Q: Which surface does this 90-residue minibinder cover on large ribosomal subunit protein uL23 from the Parcubacteria group?

The target sequence is MSKITHPIITEKANMLAAEGVYAFRVEKNANKFEIKKAVEGMYKVNVTRVNLVSVHPKRRVLRGRTGFKQGYKKALVSLKKGQKIELA

The starting binder is SDEDYVILHHLTITYYDKNDNEKKIDLKVTIPEEEAEEGEEEYVNAKIKEFIENLPLTKDDVESLKIIALELPENVEKQLEEKLEKVEKQ

Folding the sequences together gives this model.
């Protein structure tokens, strides 16, 4: 089962790709080793580093209704020099 | 365990510095529940600025965090980029 939800394709993400770094939305329980294996298996590349950013959920109450802003987790995956992933 | 406050912002970054040491930044902004509706955006941004200004960063952190900043929420990104420029010039 893949821990990667989907690649992040934004203007900022394209700037990262020039540096050999690719951003992915990942499962909140994913660790760096699982993400490395998933990316390597899916894209047939070598991953040298995985950095993680977690934005945690927050609770809101507005006029008696409980709302919730969902969190998310991103992985920034660095590839072996000269390798790239075609994301579009 | 339950707490008497509201979490307004919570961000965790796990990264590796220049020497491959694993580092973690855990930015959490809370407010007492009774105060949760007073100027939250301005309050959150001020607390983020304070937190980032007090991060004990060194030049070894700069390269990785510059890359990570591009994928952070905009208000965090701006503050972190400013901090990184100061650290780089030290």
């Amino acid at each position: 089962m893949s821990k990667i939800t989907h690649p992040i394709i934004t203007e900022k993400a394209n700037m990262l790709a020039a540096e050999g770094v690719y951003a992915f939305r990942v499962e909140k329980n994913a660790n760096k080793f699982e993400i490395k294996k998933a990316v390597e298996g899916m894209y047939k590349v070598n991953v040298t580093r995985v950095n993680l950013v977690s934005v945690h959920p927050k609770r809101r109450v507005l006029r008696g209704r409980t709302g919730f802003k969902q969190g998310y987790k991103k992985a920034l995956v660095s590839l072996k020099k000269g390798q790239k992933i075609e994301l579009a | 365990s339950d707490e008497d406050y509201v979490i307004l912002h919570h961000l965790t970054i796990t990264y590796y510095d220049k020497n491959d040491n694993e580092k973690k930044i855990d930015l959490k902004v809370t407010i007492p529940e009774e105060e949760a509706e007073e100027g939250e955006e301005e309050y959150v941004n001020a607390k983020i600025k304070e937190f980032i200004e007090n991060l004990p960063l060194t030049k070894d952190d700069v390269e990785s965090l510059k890359i990570i900043a591009l994928e952070l929420p905009e208000n965090v990104e701006k503050q972190l980029e400013e901090k990184l420029e100061k650290v780089e010039k030290q």

A: Its first strand pairs with the target strand running from Leu52 toward His56, while its second helix lies over target Leu16, Val21, Ala23 and Leu76. Target Lys12, Lys32, Arg49 and Lys74 offer positive charges. All structures and binding effects here are computed, not measured.

Q: Each step edits the parent sequence, the best binder so far. Which way does predicted binding move with p.Ile13Pro and p.Ser64Pro?

A: Sharply downward, with no reliable pose. Binder Ile13 in the first strand only grazes target Leu52, and Ser64 in the second helix grazes target Arg49. Proline lacks a backbone NH and can disrupt strands and helices, so the damage may be to the fold.

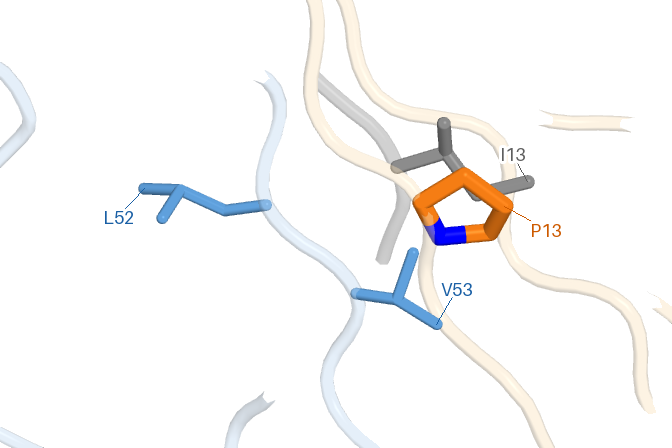
p.Ile13Pro near target Leu52 and Val53, with the old side chain gray, the new one orange and target residues blue. Dashes in these pictures mark polar contacts in a single prediction; the discussion ignores those that don't recur across predictions.

Q: True or false: p.Ile68Glu with p.Pro73Arg is predicted to outperform the parent sequence.

A: False; it falls far short and has no dependable placement. Binder Ile68 rests against target Asn51 and Leu76, and loop residue Pro73 against target Val55. Charges probably suit these largely nonpolar contacts poorly, though neither edit is isolated.

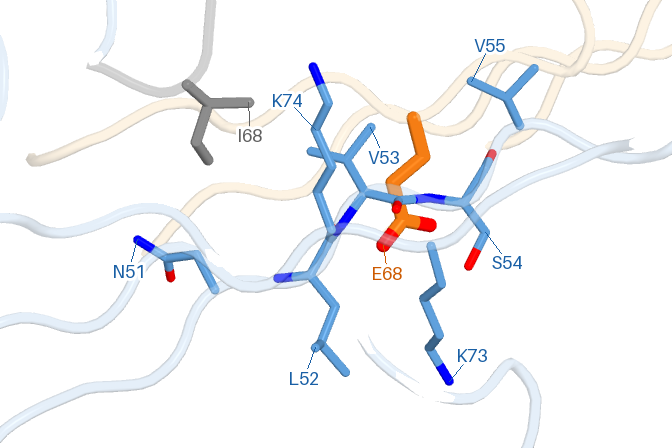
p.Ile68Glu, overlaid on the earlier pose, near target Asn51, Val53 and Lys74.

Q: Would p.His10Met with p.Tyr16Arg tighten or loosen the modelled grip?

A: Loosen it greatly, leaving the pose uncertain. Binder His10 pairs backbones with target His56 and leans on it. Binder Tyr16 lies against target Lys32 and Arg49 and hydrogen-bonds to Lys32 and Asn51. Arginine there may be repelled, but either edit could be responsible.

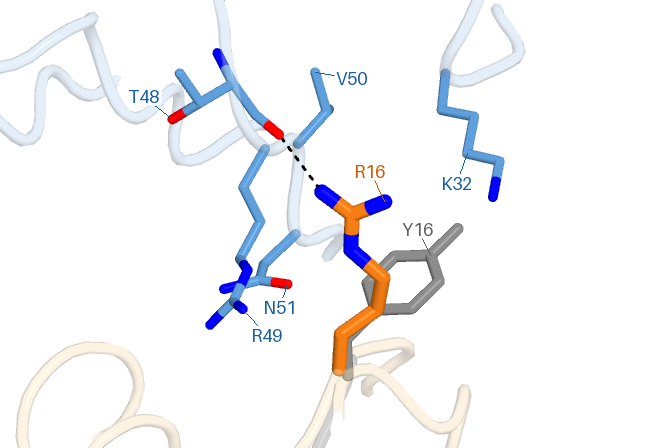
p.Tyr16Arg near target Lys32, Arg49 and Asn51.

Q: Is predicted binding lower or higher after p.His10Phe?

A: Lower. The backbone hydrogen bond to target His56 survives, but the side-chain packing disappears. An aromatic ring alone apparently cannot replace histidine.

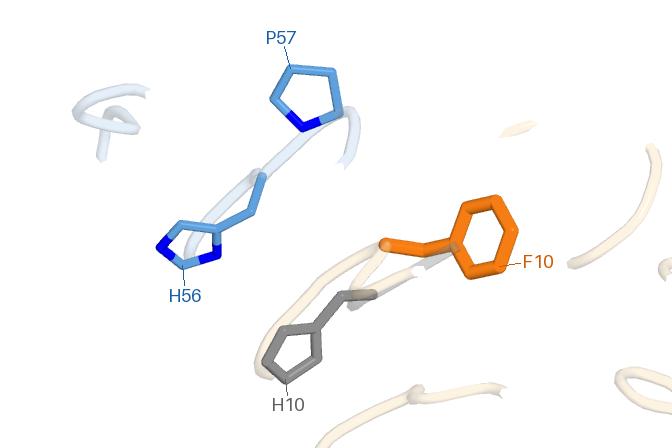
p.His10Phe near target His56 and Pro57, with the old binder overlaid on the new pose.

Q: Where does p.His10Arg take computed binding?

A: Far downward. Arg10 keeps both contacts with target His56, and binder Ser64 gains a hydrogen bond to target Arg49. However, binder Leu11 leaves target Val55, Thr12 loses its hydrogen bond to His56, and Glu22 loses its salt bridge to Lys32. The long, charged side chain may unsettle the strand.

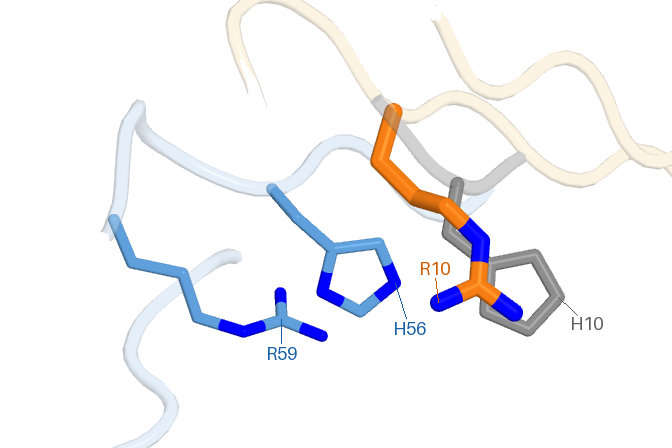
p.His10Arg near target His56 and Arg59.

Q: True or false: p.His10Gln is expected to beat the parent sequence.

A: False; it underperforms. Gln10 preserves the backbone bond and packing with target His56, and binder Val6 gains contact with target Arg59, so the contacts don't explain the drop. Histidine's compact, polar ring may simply fit best.

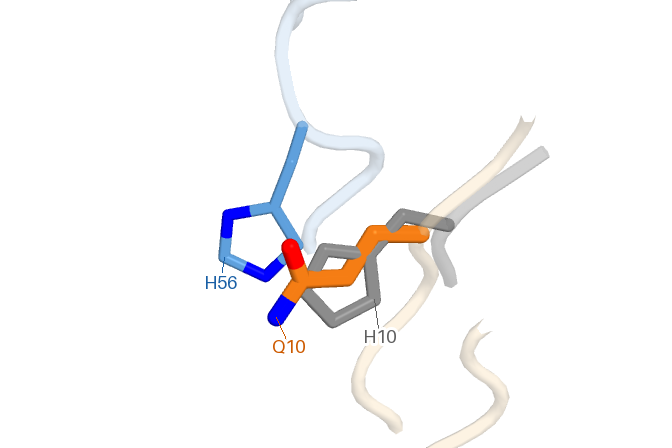
p.His10Gln beside target His56.

Q: Does p.Leu72Phe tighten or loosen the predicted hold?

A: It loosens it. This binder loop residue trades packing against target Val53 for a backbone hydrogen bond to target Lys12. Binder Ile13 picks up Val53, and Tyr16 and Ser64 bond to target Arg49. But Tyr16 loses its Arg49 packing and Asn51 bond, and Asp20 its Arg49 salt bridge. The bulkier ring seems to shift the interface.

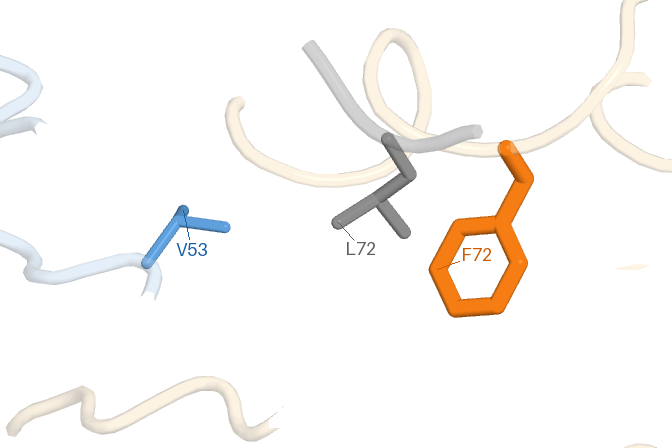
p.Leu72Phe near target Val53.

Q: Is modelled binding lower or higher after p.Ile13Lys and p.Glu77Trp?

A: Much lower, with no trustworthy pose. Lysine puts a charge in the binder strand near target Leu52, while tryptophan removes the third helix's salt bridge to target Lys12. Either could hurt.

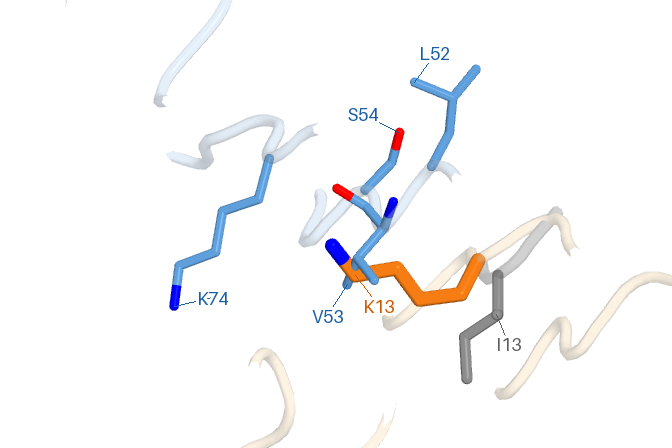
p.Ile13Lys, overlaid on the earlier pose, near target Leu52, Val53 and Lys74.

Q: Which direction does predicted binding move with p.Ser64Gly and p.Glu71Ile?

A: It stays about flat, so neither is kept. Binder Glu71 contacts target Leu16, Ala23 and Leu76, with a salt bridge and backbone bond to Lys74. Ile71 keeps that backbone bond and nestles against Val53, Lys74 and Leu76, while Gly64 makes no lasting contact. Binder Val6 and Ile68 gain contacts as Tyr16 and Ile67 lose some. New packing may offset the missing salt bridge.

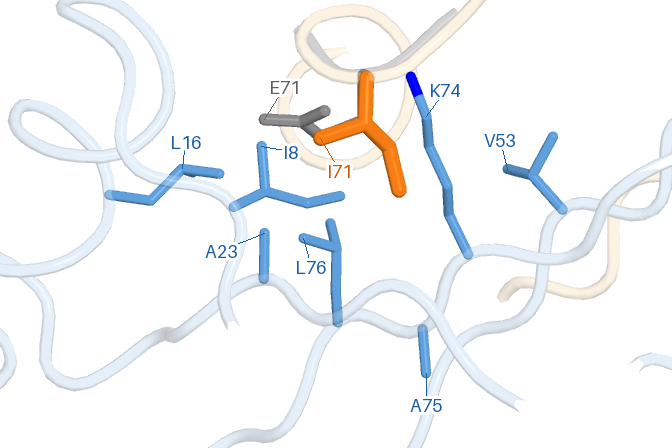
p.Glu71Ile among target Leu16, Ala23, Val53, Lys74 and Leu76.

Q: True or false: p.Glu71Val would outperform the parent sequence in the predictions.

A: False, by a wide margin. Val71 retains only the backbone bond to target Lys74 and contact with Leu76. It is probably too short to replace the lost salt bridge with broader packing, as isoleucine may do.

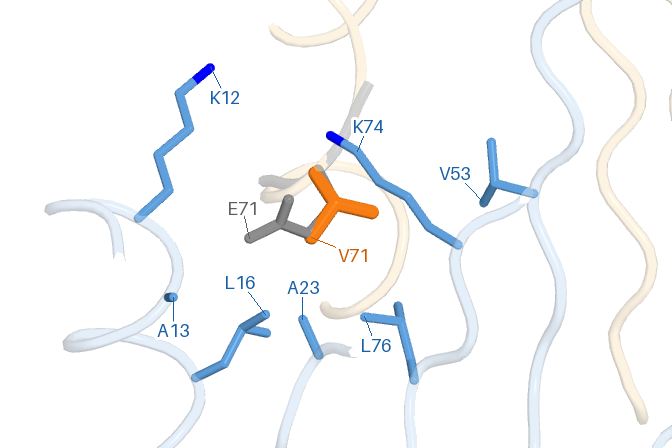
p.Glu71Val among target Leu16, Ala23, Lys74 and Leu76.

Q: Would p.Pro73Gly tighten or loosen the computed grip?

A: Neither, likely, and the parent sequence stays. The binder loop gives up its contact with target Val55, and binder Glu71 slips off target Ala23. Both contacts appear dispensable.

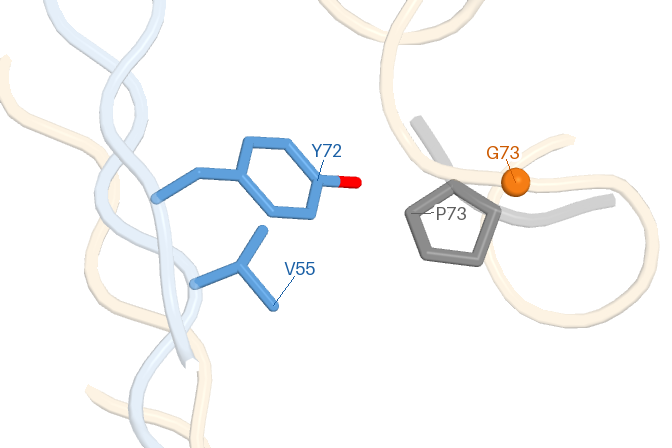
p.Pro73Gly near target Val55 and Tyr72.

Q: Is expected binding lower or higher after p.Leu11Tyr and p.Leu72Tyr?

A: Far lower, and no convincing pose emerges. These binder leucines sit against target Val55 and Val53, respectively. Large rings may crowd that surface, consistent with phenylalanine at 72, though the edits' effects cannot be separated.

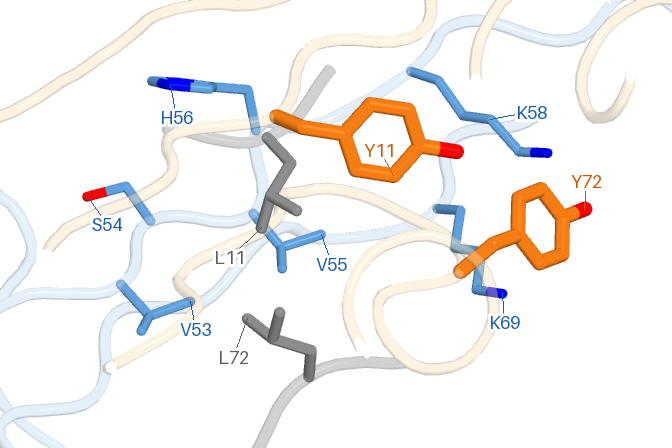
p.Leu11Tyr and p.Leu72Tyr, overlaid on the earlier pose, near target Val53, Val55 and His56.

Q: How does predicted binding move with p.Val6Pro?

A: Hardly at all, so the edit is dropped. Binder Val6 only brushes target Arg59, and Pro6 has no stable contact. The start of the strand seems to tolerate proline.

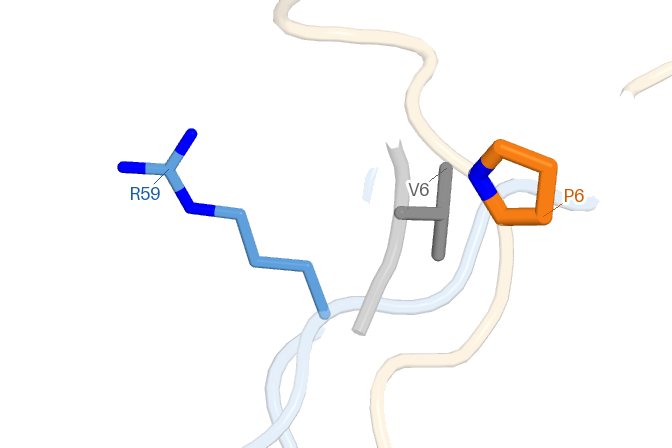
p.Val6Pro near target Arg59.

Q: True or false: p.Ile68Arg with p.Glu71Leu is predicted to surpass the parent sequence.

A: False; it does far worse and finds no reliable placement. The binder helix loses its salt bridge to target Lys74 and gains a positive charge near target Leu76. Both variants with a charge at 68 fare badly, but each carries another edit.

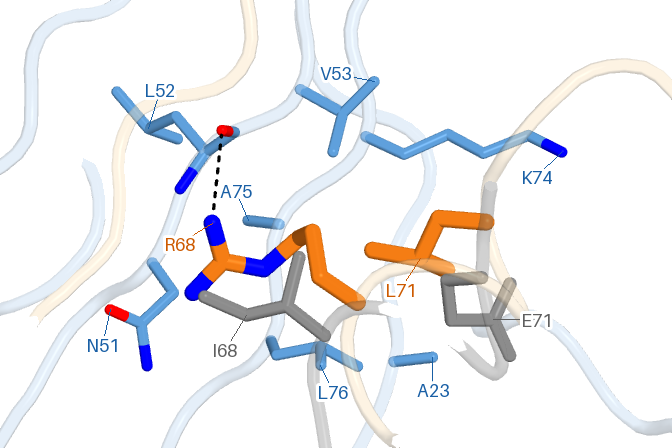
p.Glu71Leu and p.Ile68Arg near target Asn51, Val53, Lys74 and Leu76.

Q: Would p.Leu11Ile with p.Thr14Ser tighten or loosen the modelled grip?

A: Tighten it, and both enter the parent sequence. Binder Ser14 keeps the backbone pairing with target Leu52 and adds a hydrogen bond to target Lys32. Ile11 exchanges leucine's packing against target Val55 for light contact from Val53 to His56. The new bond may help, as may isoleucine's preference for strands.

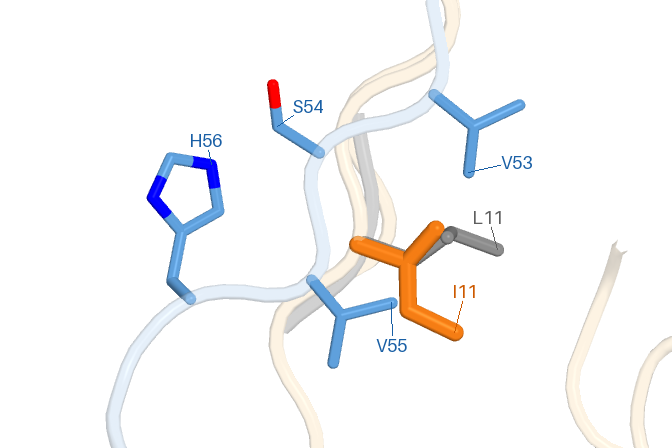
p.Leu11Ile beside target Val53, Ser54, Val55 and His56.

Q: Is predicted binding lower or higher after p.Ile7Val and p.Ser64Thr?

A: Higher, and both are carried forward. Binder Val7 skims target Lys58 and Arg59 as isoleucine does, while position 64 shifts its faint contact from target Arg49 to Asn51. Binder Glu71 now also presses against target Lys74. These small changes don't clearly explain the gain.

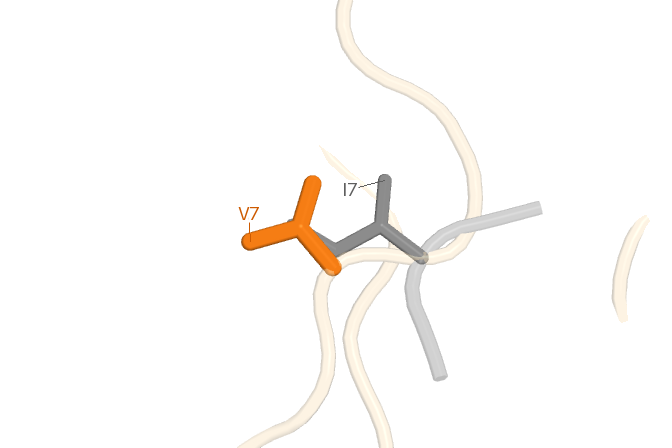
p.Ile7Val, with no target residue near enough to be drawn.

Q: Which way does computed binding go with p.Leu8Met and p.Ile11Met?

A: It stays roughly level, so neither is adopted. Binder Met8 grazes target Lys58 and Arg59 as before, and Met11 sits against Val55, as Ile11 does in the current parent sequence. Binder Val7 and Glu40 gain packing and a salt bridge, respectively, with target Arg60. Binder Ile68 and Glu71 lose packing against Leu76 and Lys74, perhaps cancelling the benefit.

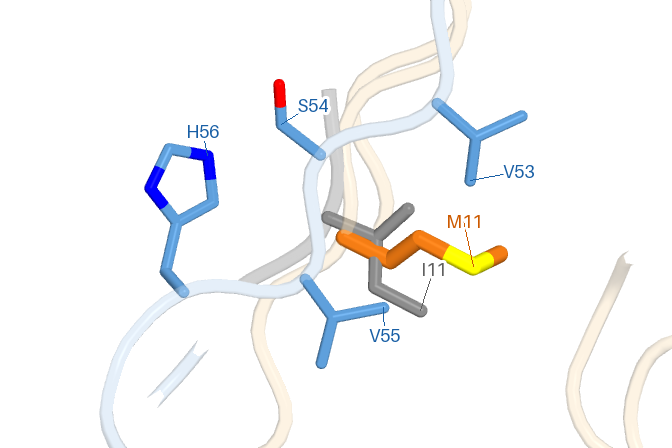
p.Ile11Met beside target Val53, Val55 and His56.

Q: True or false: p.His9Glu is expected to outperform the parent sequence.

A: True, and it joins the parent sequence. Binder His9 scarcely reaches target Lys58, whereas Glu9 lies along it and forms a salt bridge. Matching that positive charge is the likely reason.

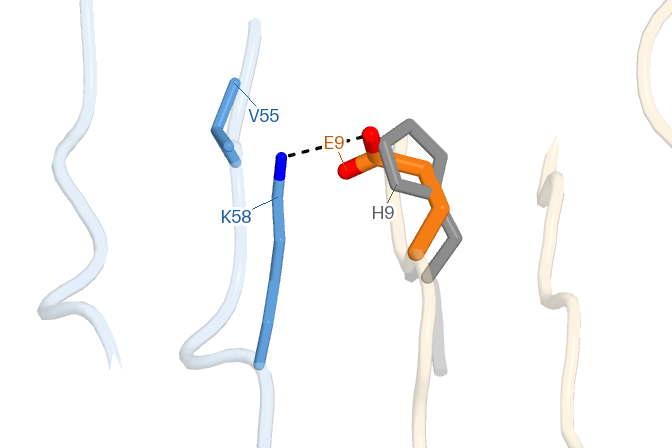
p.His9Glu near target Val55 and Lys58.

Q: Would p.Thr64Leu with p.Glu71Asp tighten or loosen the predicted hold?

A: Loosen it greatly. Binder Leu64 only brushes target Asn51. Asp71 still touches target Lys74 and gains a backbone bond to target Tyr72, but loses both bonds to Lys74 and the packing against Leu16, Ala23 and Leu76. As with valine, short reach is a plausible cause, although Leu64 may contribute.

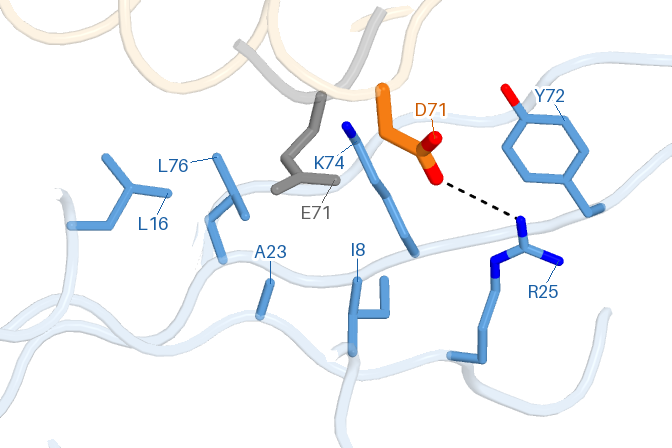
p.Glu71Asp among target Leu16, Ala23, Tyr72, Lys74 and Leu76.

Q: Which design comes out best overall?

A: The one carrying p.Ile7Val, p.His9Glu, p.Leu11Ile, p.Thr14Ser and p.Ser64Thr. It is predicted to bind far better than the starting binder, with a confidently modelled interface.

Its sequence is SDEDYVVLEHITISYYDKNDNEKKIDLKVTIPEEEAEEGEEEYVNAKIKEFIENLPLTKDDVETLKIIALELPENVEKQLEEKLEKVEKQ

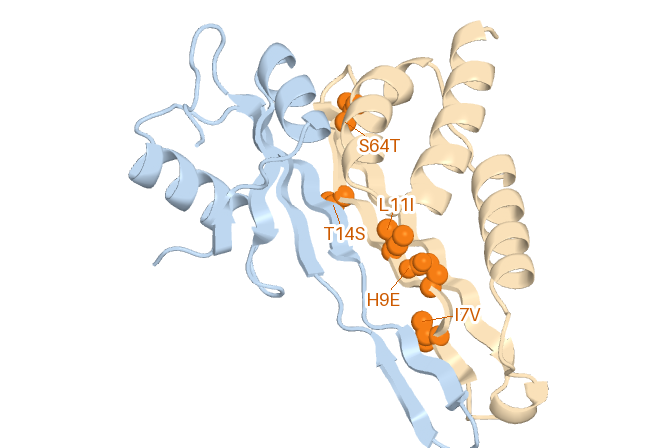
The whole complex, with the target pale blue, the binder pale orange and side chains that differ from the start as orange spheres.

Q: What does this target want from a binder?

A: The predictions favor an unbroken strand, with binder positions 7, 10, 12 and 14 pairing with target Arg59, His56, Ser54 and Leu52. They favor histidine at 10 and, as a pair, isoleucine at 11 and serine at 14. Acidic side chains face the target's positive charges: binder Glu9 meets Lys58, Asp20 meets Arg49, Glu22 meets Lys32, Glu71 meets Lys74 and Glu77 meets Lys12. Binder Tyr16 lies against Lys32 and Arg49, while Ile67, Ile68, Leu70 and Leu72 cover the nonpolar surface at target Leu16, Val21, Leu76 and Val53. Position 71 seems to need enough reach to pack broadly, whereas 6 and 73 tolerate the changes tried.

The predictions argue against replacing His10, putting valine at 71 or putting an aromatic ring at 72. On weaker evidence from paired edits, they also disfavor proline within the paired strand or second helix, charge at 13 or 68, arginine at 16 and aspartate at 71.